Biochemist: The target is small ribosomal subunit protein uS9 from the Parcubacteria group.

Target sequence: MTTPTKTTAAKSKYLEAVGRRKRATARVRLTSATKNSYLVNSQSLKDYFKLESLTKIATRPLDQLEGAGHYSVSVKTAGGGIAAQAEAMSLGIARALVKADAEFKPALKRLSFLTRDSREKERRKFGLKKARKAPQWSKR

Starting minibinder: NEELRNLLYELIYYMREYPIAAEQFEIYVKWHEEDGDEPTLEEVEYFVDEYGITSKDVEEVLEELREVYAALQ

Co-folded model of the target and the binder:
């Protein structure tokens, strides 16, 4: 009786993934539940996003993926505009769902919930000009 | 884990050449501090890669992070 092999289910209280869109970042955590529920920055979807269209964008991967099950979804998001945050949340949910069951990946990809964001390939070299202090607060 | 936390803040420092990415990553790290946990290596690397960061210093810190995460397994 000492070999419980269900480590992922027993150890994982949640599945986490980050989504990014433009300048927005969303950290999404899924916990198995009896019905879907959402908290975004400790607020309801409607209180945070205000617009139903944005709430639909944000939750679309869980709404449209058949057989996904139900989750309590906790999101922290910042940066960019509110629309970009909704899209970042959408990607985070999709990535977290793939972690819940890899069989979801083909469907999520076909629905375009896992498409890569447009890459902002920029080089910012000049920002290093203020390196007169070493990073003392981290180490060294 | 203190060593992990120190490396994450060092990563933030070296990301300062990319001020938007550095700000967002610091917020992400602080979200984990508020929760009393730590991000996974997979998500740290995904985050850095999605901002397109190509700094030698950042790559060096990521290598140190990989070693610390491997030691925690």
């Amino acid at each position: 009786m000492t070999t419980p092999t269900k480590t992922t289910a027993a150890k994982s209280k949640y599945l986490e993934a980050v989504g990014r869109r433009k300048r927005a970042t969303a950290r999404v955590r899924l916990t198995s539940a009896t019905k879907n529920s959402y908290l975004v920055n400790s607020q309801s979807l409607k209180d945070y996003f205000k617009l139903e269209s944005l709430t639909k964008i944000a939750t679309r991967p869980l709404d449209q993926l058949e057989g996904a099950g139900h989750y309590s979804v906790s999101v922290k998001t910042a940066g960019g505009g509110i629309a970009a945050q909704a899209e970042a949340m959408s990607l985070g949910i999709a990535r977290a769902l793939v972690k819940a069951d890899a069989e979801f990946k083909p469907a999520l990809k076909r629905l375009s919930f896992l498409t890569r964001d447009s890459r902002e390939k920029e080089r910012r070299k000049f920002g290093l000009k203020k390196a007169r202090k070493a990073p003392q607060w981290s180490k060294r | 884990n203190e060593e992990l936390r120190n490396l994450l803040y060092e990563l933030i420092y070296y990301m300062r050449e990319y001020p938007i990415a550095a700000e967002q990553f610091e917020i992400y790290v602080k979200w984990h501090e508020e929760d009393g946990d730590e991000p996974t290596l997979e998500e740290v690397e995904y985050f850095v890669d999605e901002y397109g960061i190509t700094s030698k210093d950042v790559e060096e810190v990521l290598e140190e992070l990989r070693e610390v995460y491997a030691a925690l397994q």

Structural biologist: All structures and binding outcomes here are computed predictions, not measurements.

Biochemist: Would the binder mutation E50Q make it bind less well than the starting design, our reference?

Structural biologist: Yes, far less well, by prediction. Binder Glu50 rests against target Arg20; with glutamine, no reliable binding arrangement emerges. The two side chains are similar in size, so the lost negative charge probably matters.

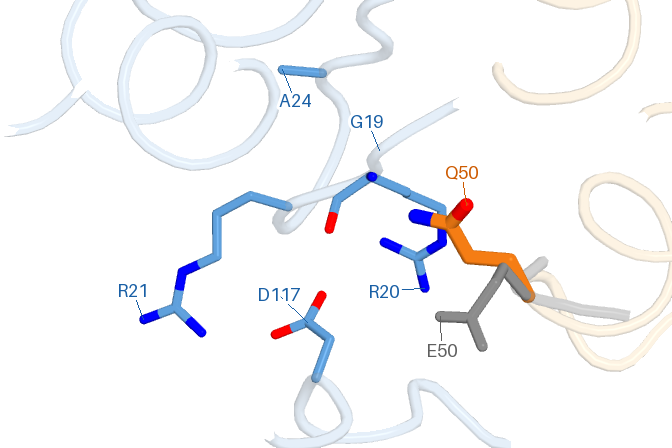
E50Q overlaid near target Arg20 and Arg21, with the old side chain gray, the new orange and target residues blue. These views use one predicted model apiece and draw its polar contacts as dashes; the discussion ignores those that don't recur across predictions.

Biochemist: What verdict would you give S55D?

Structural biologist: Favourable; predicted binding goes up. Ser55, in a binder loop, has no lasting partner, whereas aspartate forms a salt bridge with target Arg123, plausibly tethering that basic loop. This design becomes the reference.

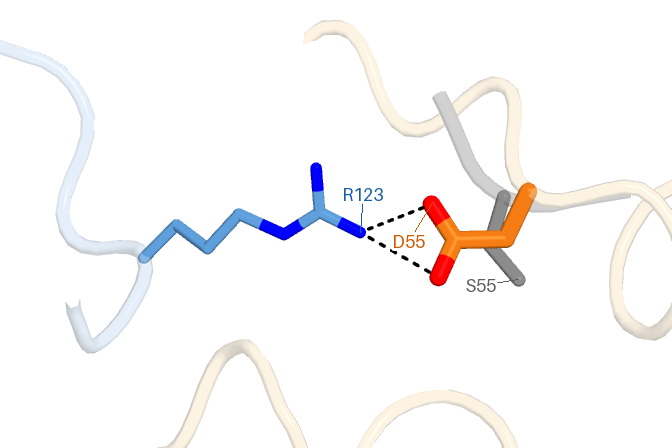
S55D overlaid beside target Arg123.

Biochemist: Would Y13M with W31Y outcompete the reference?

Structural biologist: No, it is predicted to lose badly. Binder Tyr13 lies against target Ala134 and Trp137, while Trp31, on the binder's second helix, covers target Thr25, Arg27 and Lys76 through Ala78. The mutant cannot be placed reliably. Tyrosine may be too small for that strand surface, but either mutation could be responsible.

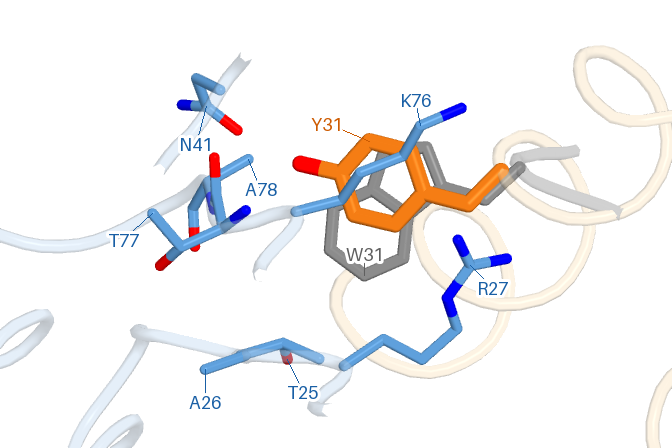
W31Y among target Thr25, Arg27, Lys76 and Ala78.

Biochemist: Would Y18M with Y46E bind less well than the reference?

Structural biologist: No, about as well in the prediction, so neither stays. Binder Tyr18 contacts target Glu122 and Arg123; methionine meets Glu122 and Arg124. Binder Tyr46 lies on target Val18, Arg20 and Arg95; glutamate only grazes Lys99. The binder shifts, and new contacts, including its Glu10 pairing with target Arg132, may compensate.

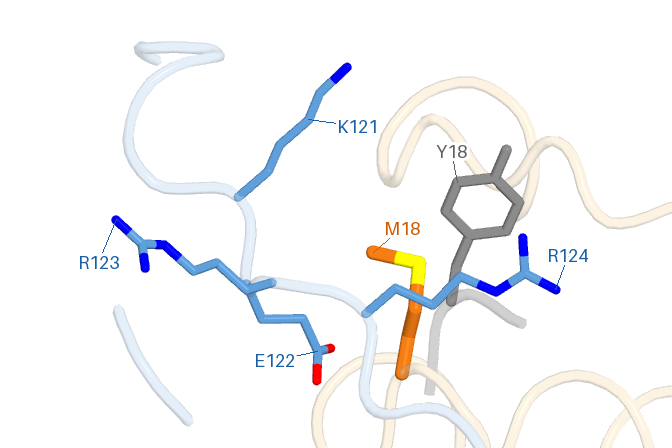
Y18M beside target Glu122, Arg123 and Arg124.

Biochemist: How would you judge E17G?

Structural biologist: Neutral; modelled binding is flat, and the reference stands. This binder loop position moves its backbone hydrogen bond from target Arg124 to Lys125. Such bonds need no side chain, which may explain why glycine is tolerated.

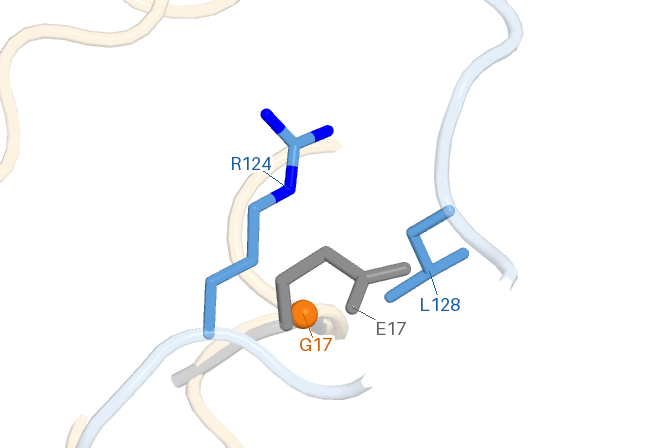
E17G overlaid near target Arg124 and Leu128.

Biochemist: Would A21Y with E43K beat the reference?

Structural biologist: No, I would expect it to lose heavily. Binder position 21 keeps its backbone bond to target Glu122. Glu43, on the binder's third helix, bonds to target Val18's backbone and forms salt bridges with Arg95 and Lys99; lysine instead puts positive charge beside Lys99. Repulsion is a likely cause, though neither mutation is tested alone.

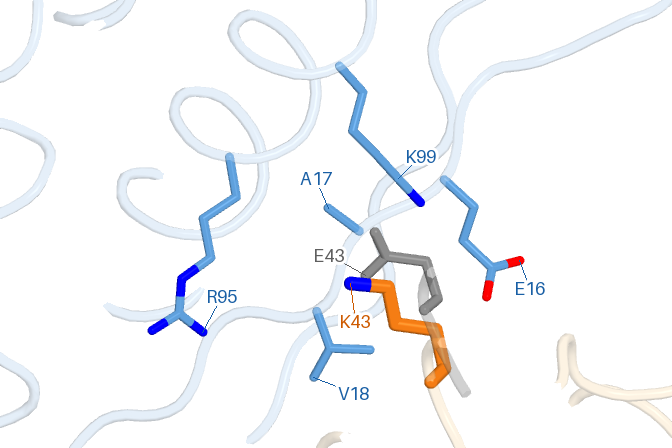
E43K near target Val18, Arg95 and Lys99.

Biochemist: Would D57E weaken binding?

Structural biologist: No, predicted binding is about the same, so it is not kept. Asp57, on the binder's fourth helix, has no stable contact. The longer glutamate reaches target Ala131, apparently to little benefit.

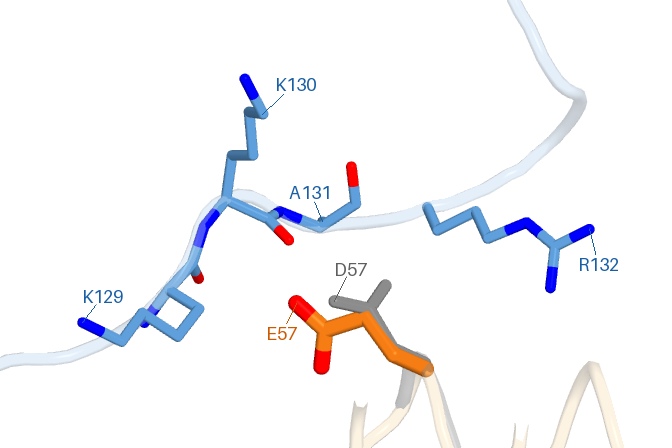
D57E overlaid near target Ala131 and Arg132.

Biochemist: What is your verdict on E50K?

Structural biologist: Strongly unfavourable; computed binding drops sharply. Binder Glu50 pairs with target Arg20 and touches Arg116, while the lysine design finds no convincing placement. Those arginines probably repel another positive charge.

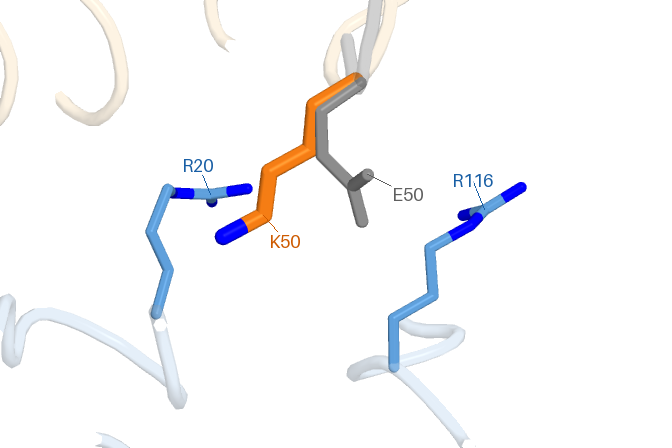
E50K overlaid near target Arg20 and Arg116.

Biochemist: Would E17G with E42D outcompete the reference?

Structural biologist: Yes, it is predicted to, and both mutations carry forward. Binder Gly17 loses the backbone bond to target Arg124 and only brushes Arg123 and Lys125. On the binder's third helix, Asp42 retains glutamate's salt bridge to target Lys99. Since E17G alone is neutral, the shorter acid or the combination may help; the contacts don't settle why.

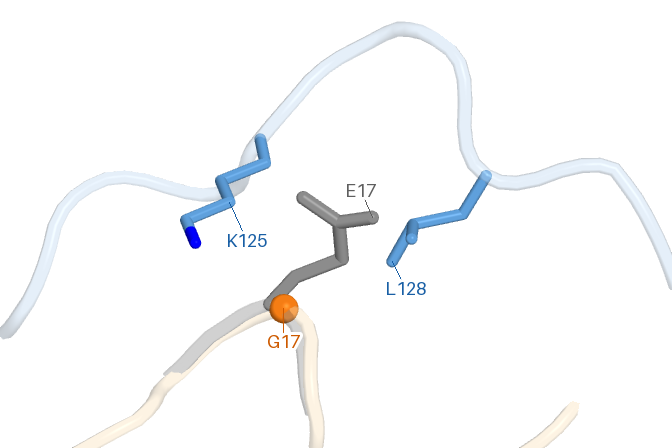
E17G overlaid near target Lys125 and Leu128.

Biochemist: Would G17E with Y18Q bind less well than this reference?

Structural biologist: Yes, less well, as modelled. Binder Glu17 loses glycine's light contacts, and Gln18 only skims target Glu122 and Arg124, where tyrosine packs. Losing the ring's broad surface may contribute, though the mutations are not separated.

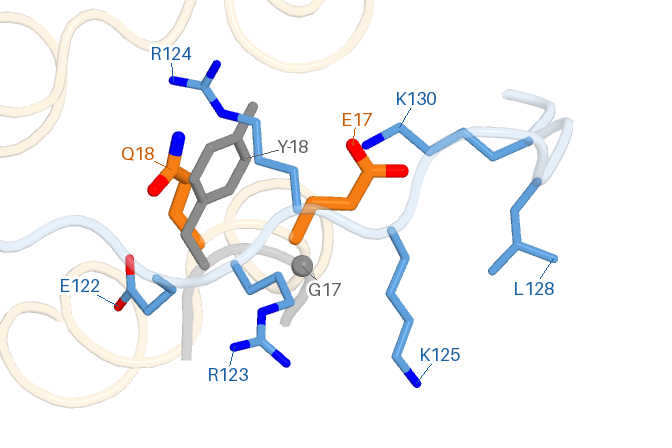
G17E and Y18Q beside target Glu122, Arg124 and Lys125.

Biochemist: How do you rate D57L?

Structural biologist: Neutral; predicted binding holds level, and the reference stays. Binder Asp57 grazes target Lys130 and Ala131, while leucine settles against Ala131 and Arg132. Hydrophobic contact here seems to add little.

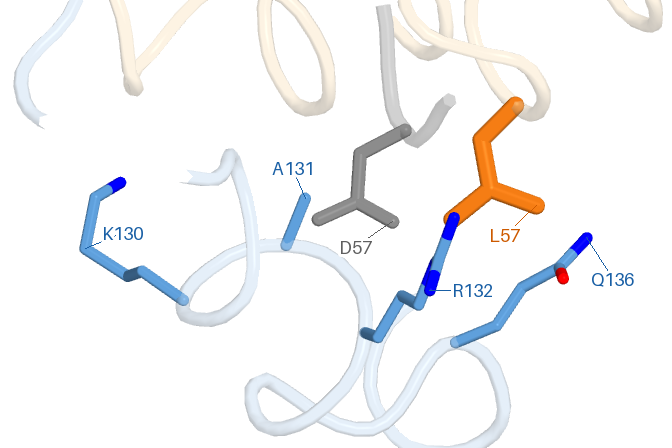
D57L near target Lys130, Ala131 and Arg132.

Biochemist: Would Y28P win against the reference?

Structural biologist: No, it is expected to lose by a wide margin. Binder Tyr28 hydrogen-bonds to target Glu16 and leans on Val18 and Arg27. With proline, no dependable complex emerges. It removes the ring and the backbone amide hydrogen, probably disrupting the second helix too.

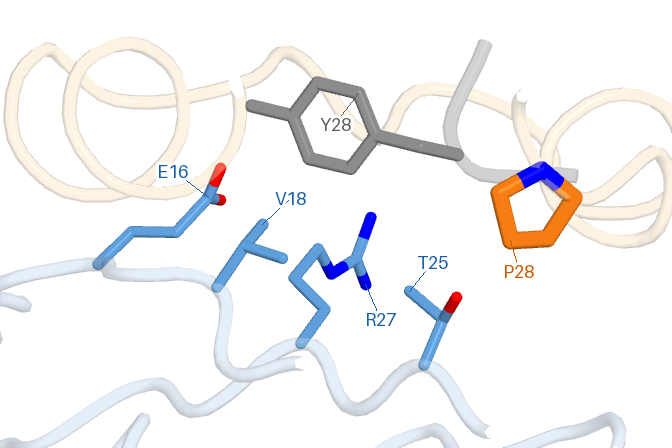
Y28P overlaid near target Glu16, Val18 and Arg27.

Biochemist: Would D42E with D55S bind less well?

Structural biologist: Yes, predicted binding weakens. Binder position 42 pairs with target Lys99 either way, but Ser55 gives up aspartate's salt bridge, now with target Arg124. That fits the earlier benefit of S55D, although D42E may share the blame.

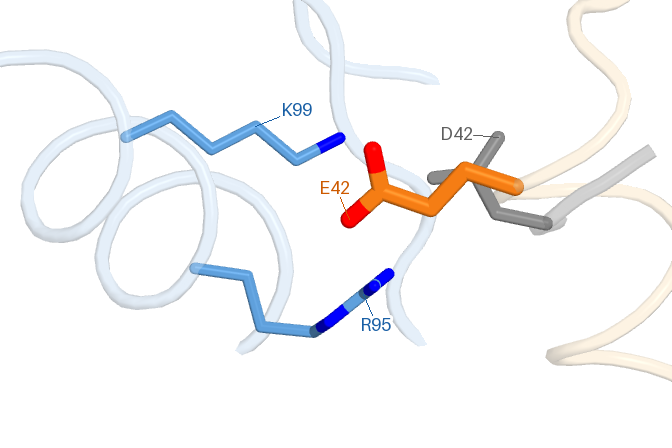
D42E near target Arg95 and Lys99.

Biochemist: What verdict would you give R16M with E50W?

Structural biologist: Unfavourable; modelled binding goes down. Binder Met16 loses arginine's contact with target Leu128. Binder Trp50 lies against target Arg20, Arg116 and Glu120, whereas glutamate makes only glancing contacts in this reference. The added packing may not repay the lost charge or the lost leucine contact.

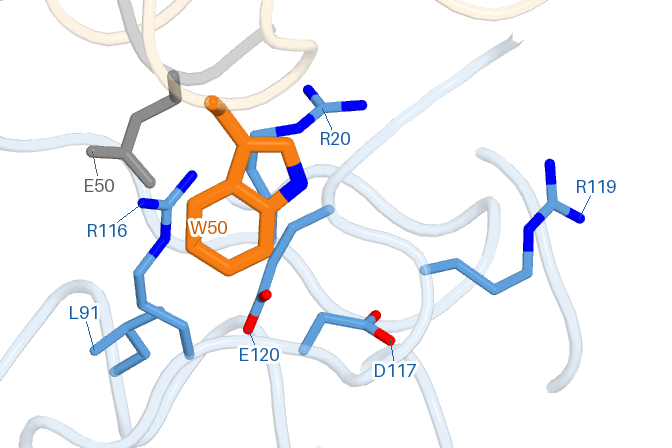
E50W among target Arg20, Arg116 and Glu120.

Biochemist: Would D35Q with Y46K outcompete the reference?

Structural biologist: No, the prediction puts it far behind. Binder Asp35 forms salt bridges with target Arg27, Arg29 and Lys76, and binder Tyr46 covers target Val18, Arg20 and Arg95. The mutant has no trustworthy bound position. Removing an acid and adding a base both plausibly suit this positive surface poorly.

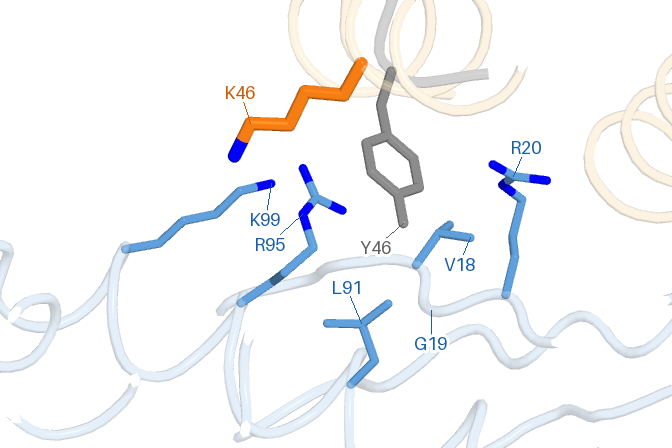
Y46K overlaid near target Val18, Arg20 and Arg95.

Biochemist: Would I20K with L72Q bind less well?

Structural biologist: Yes, according to the prediction. Binder Lys20 keeps isoleucine's contacts with target Arg23 and Glu122, and binder position 72 has no steady partner before or after. The contacts give no clear explanation; lysine beside arginine, or a less stable fourth helix, might contribute.

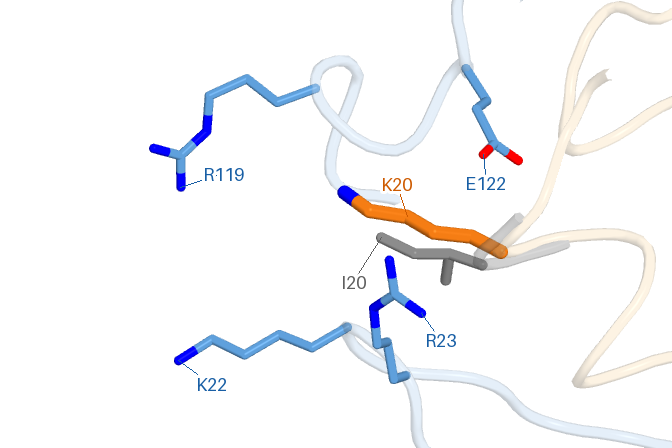
I20K beside target Arg23 and Glu122.

Biochemist: How would you judge Y14E with Q24I?

Structural biologist: Very unfavourable; computed binding falls steeply. Binder Glu14 only grazes target Lys130, where tyrosine packs. Binder Gln24 hydrogen-bonds to target Arg20 and the backbone from Lys22 to Ala24; isoleucine keeps just the contact with Thr25. Its nonpolar side chain cannot make those bonds, which may explain part of the loss.

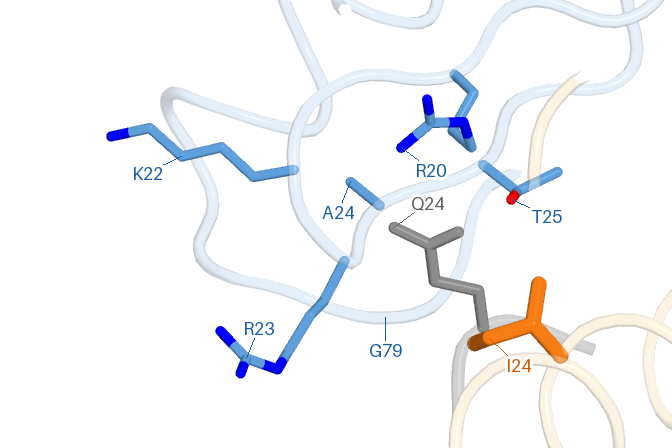
Q24I among target Arg20, Lys22, Ala24 and Thr25.

Biochemist: Would H32Y with D57E outcompete the reference?

Structural biologist: Yes, it is expected to, and it becomes the reference. On the binder's second helix, Tyr32 keeps histidine's hydrogen bond to target Glu16 and contact with Arg27, and adds packing against Glu16. Binder Glu57 rests on target Arg132 instead of brushing Lys130 and Ala131. D57E is neutral in an earlier design, hinting that the larger ring helps, but H32Y is never tested alone.

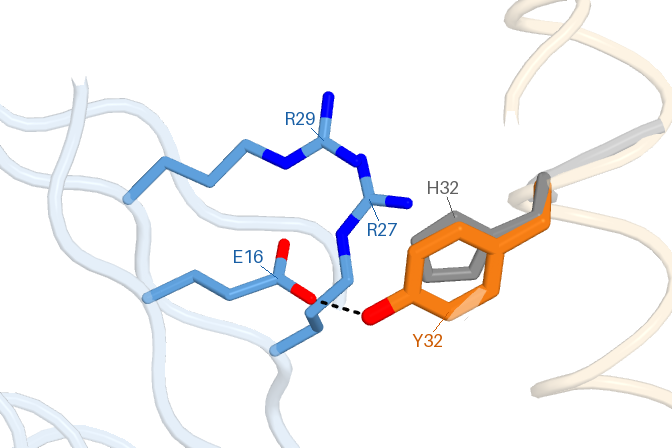
H32Y overlaid near target Glu16, Arg27 and Arg29.

Biochemist: Which design is best overall?

Structural biologist: That one, carrying E17G, H32Y, E42D, S55D and D57E. It is predicted to bind far better than the start, with a confidently modelled interface.

Final sequence: NEELRNLLYELIYYMRGYPIAAEQFEIYVKWYEEDGDEPTLDEVEYFVDEYGITDKEVEEVLEELREVYAALQ

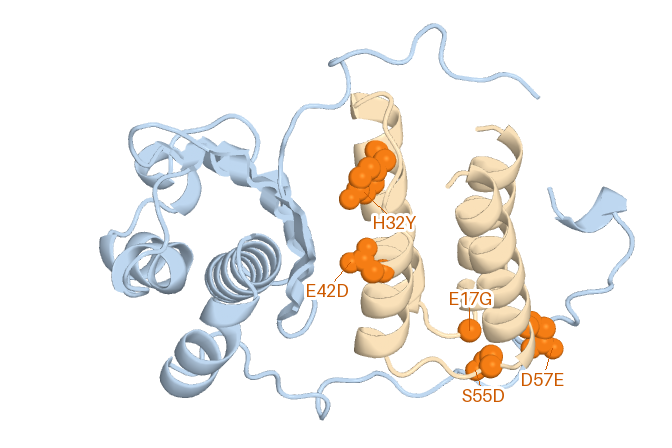
The final complex, with the target pale blue, the binder pale orange and side chains differing from the start as orange spheres.

Biochemist: So what does this target want from a binder?

Structural biologist: The predictions favour acids facing its basic residues: binder Asp35 at target Arg27, Arg29 and Lys76; binder Asp42 and Glu43 at the target helix bearing Arg95 and Lys99; binder Glu50 at target Arg20 and Arg116; and binder Asp55 at target Arg123 or Arg124.

They also favour aromatic rings on the target's strands, supplied by binder Tyr28, Trp31 and Tyr32, and probably a hydrogen-bonding side chain like binder Gln24. Binder positions 17 and 57 are more forgiving. For predicted binding, avoid neutralising Glu50, putting proline in the second helix, or placing lysine opposite the target's positive patches, and be wary of shrinking Trp31.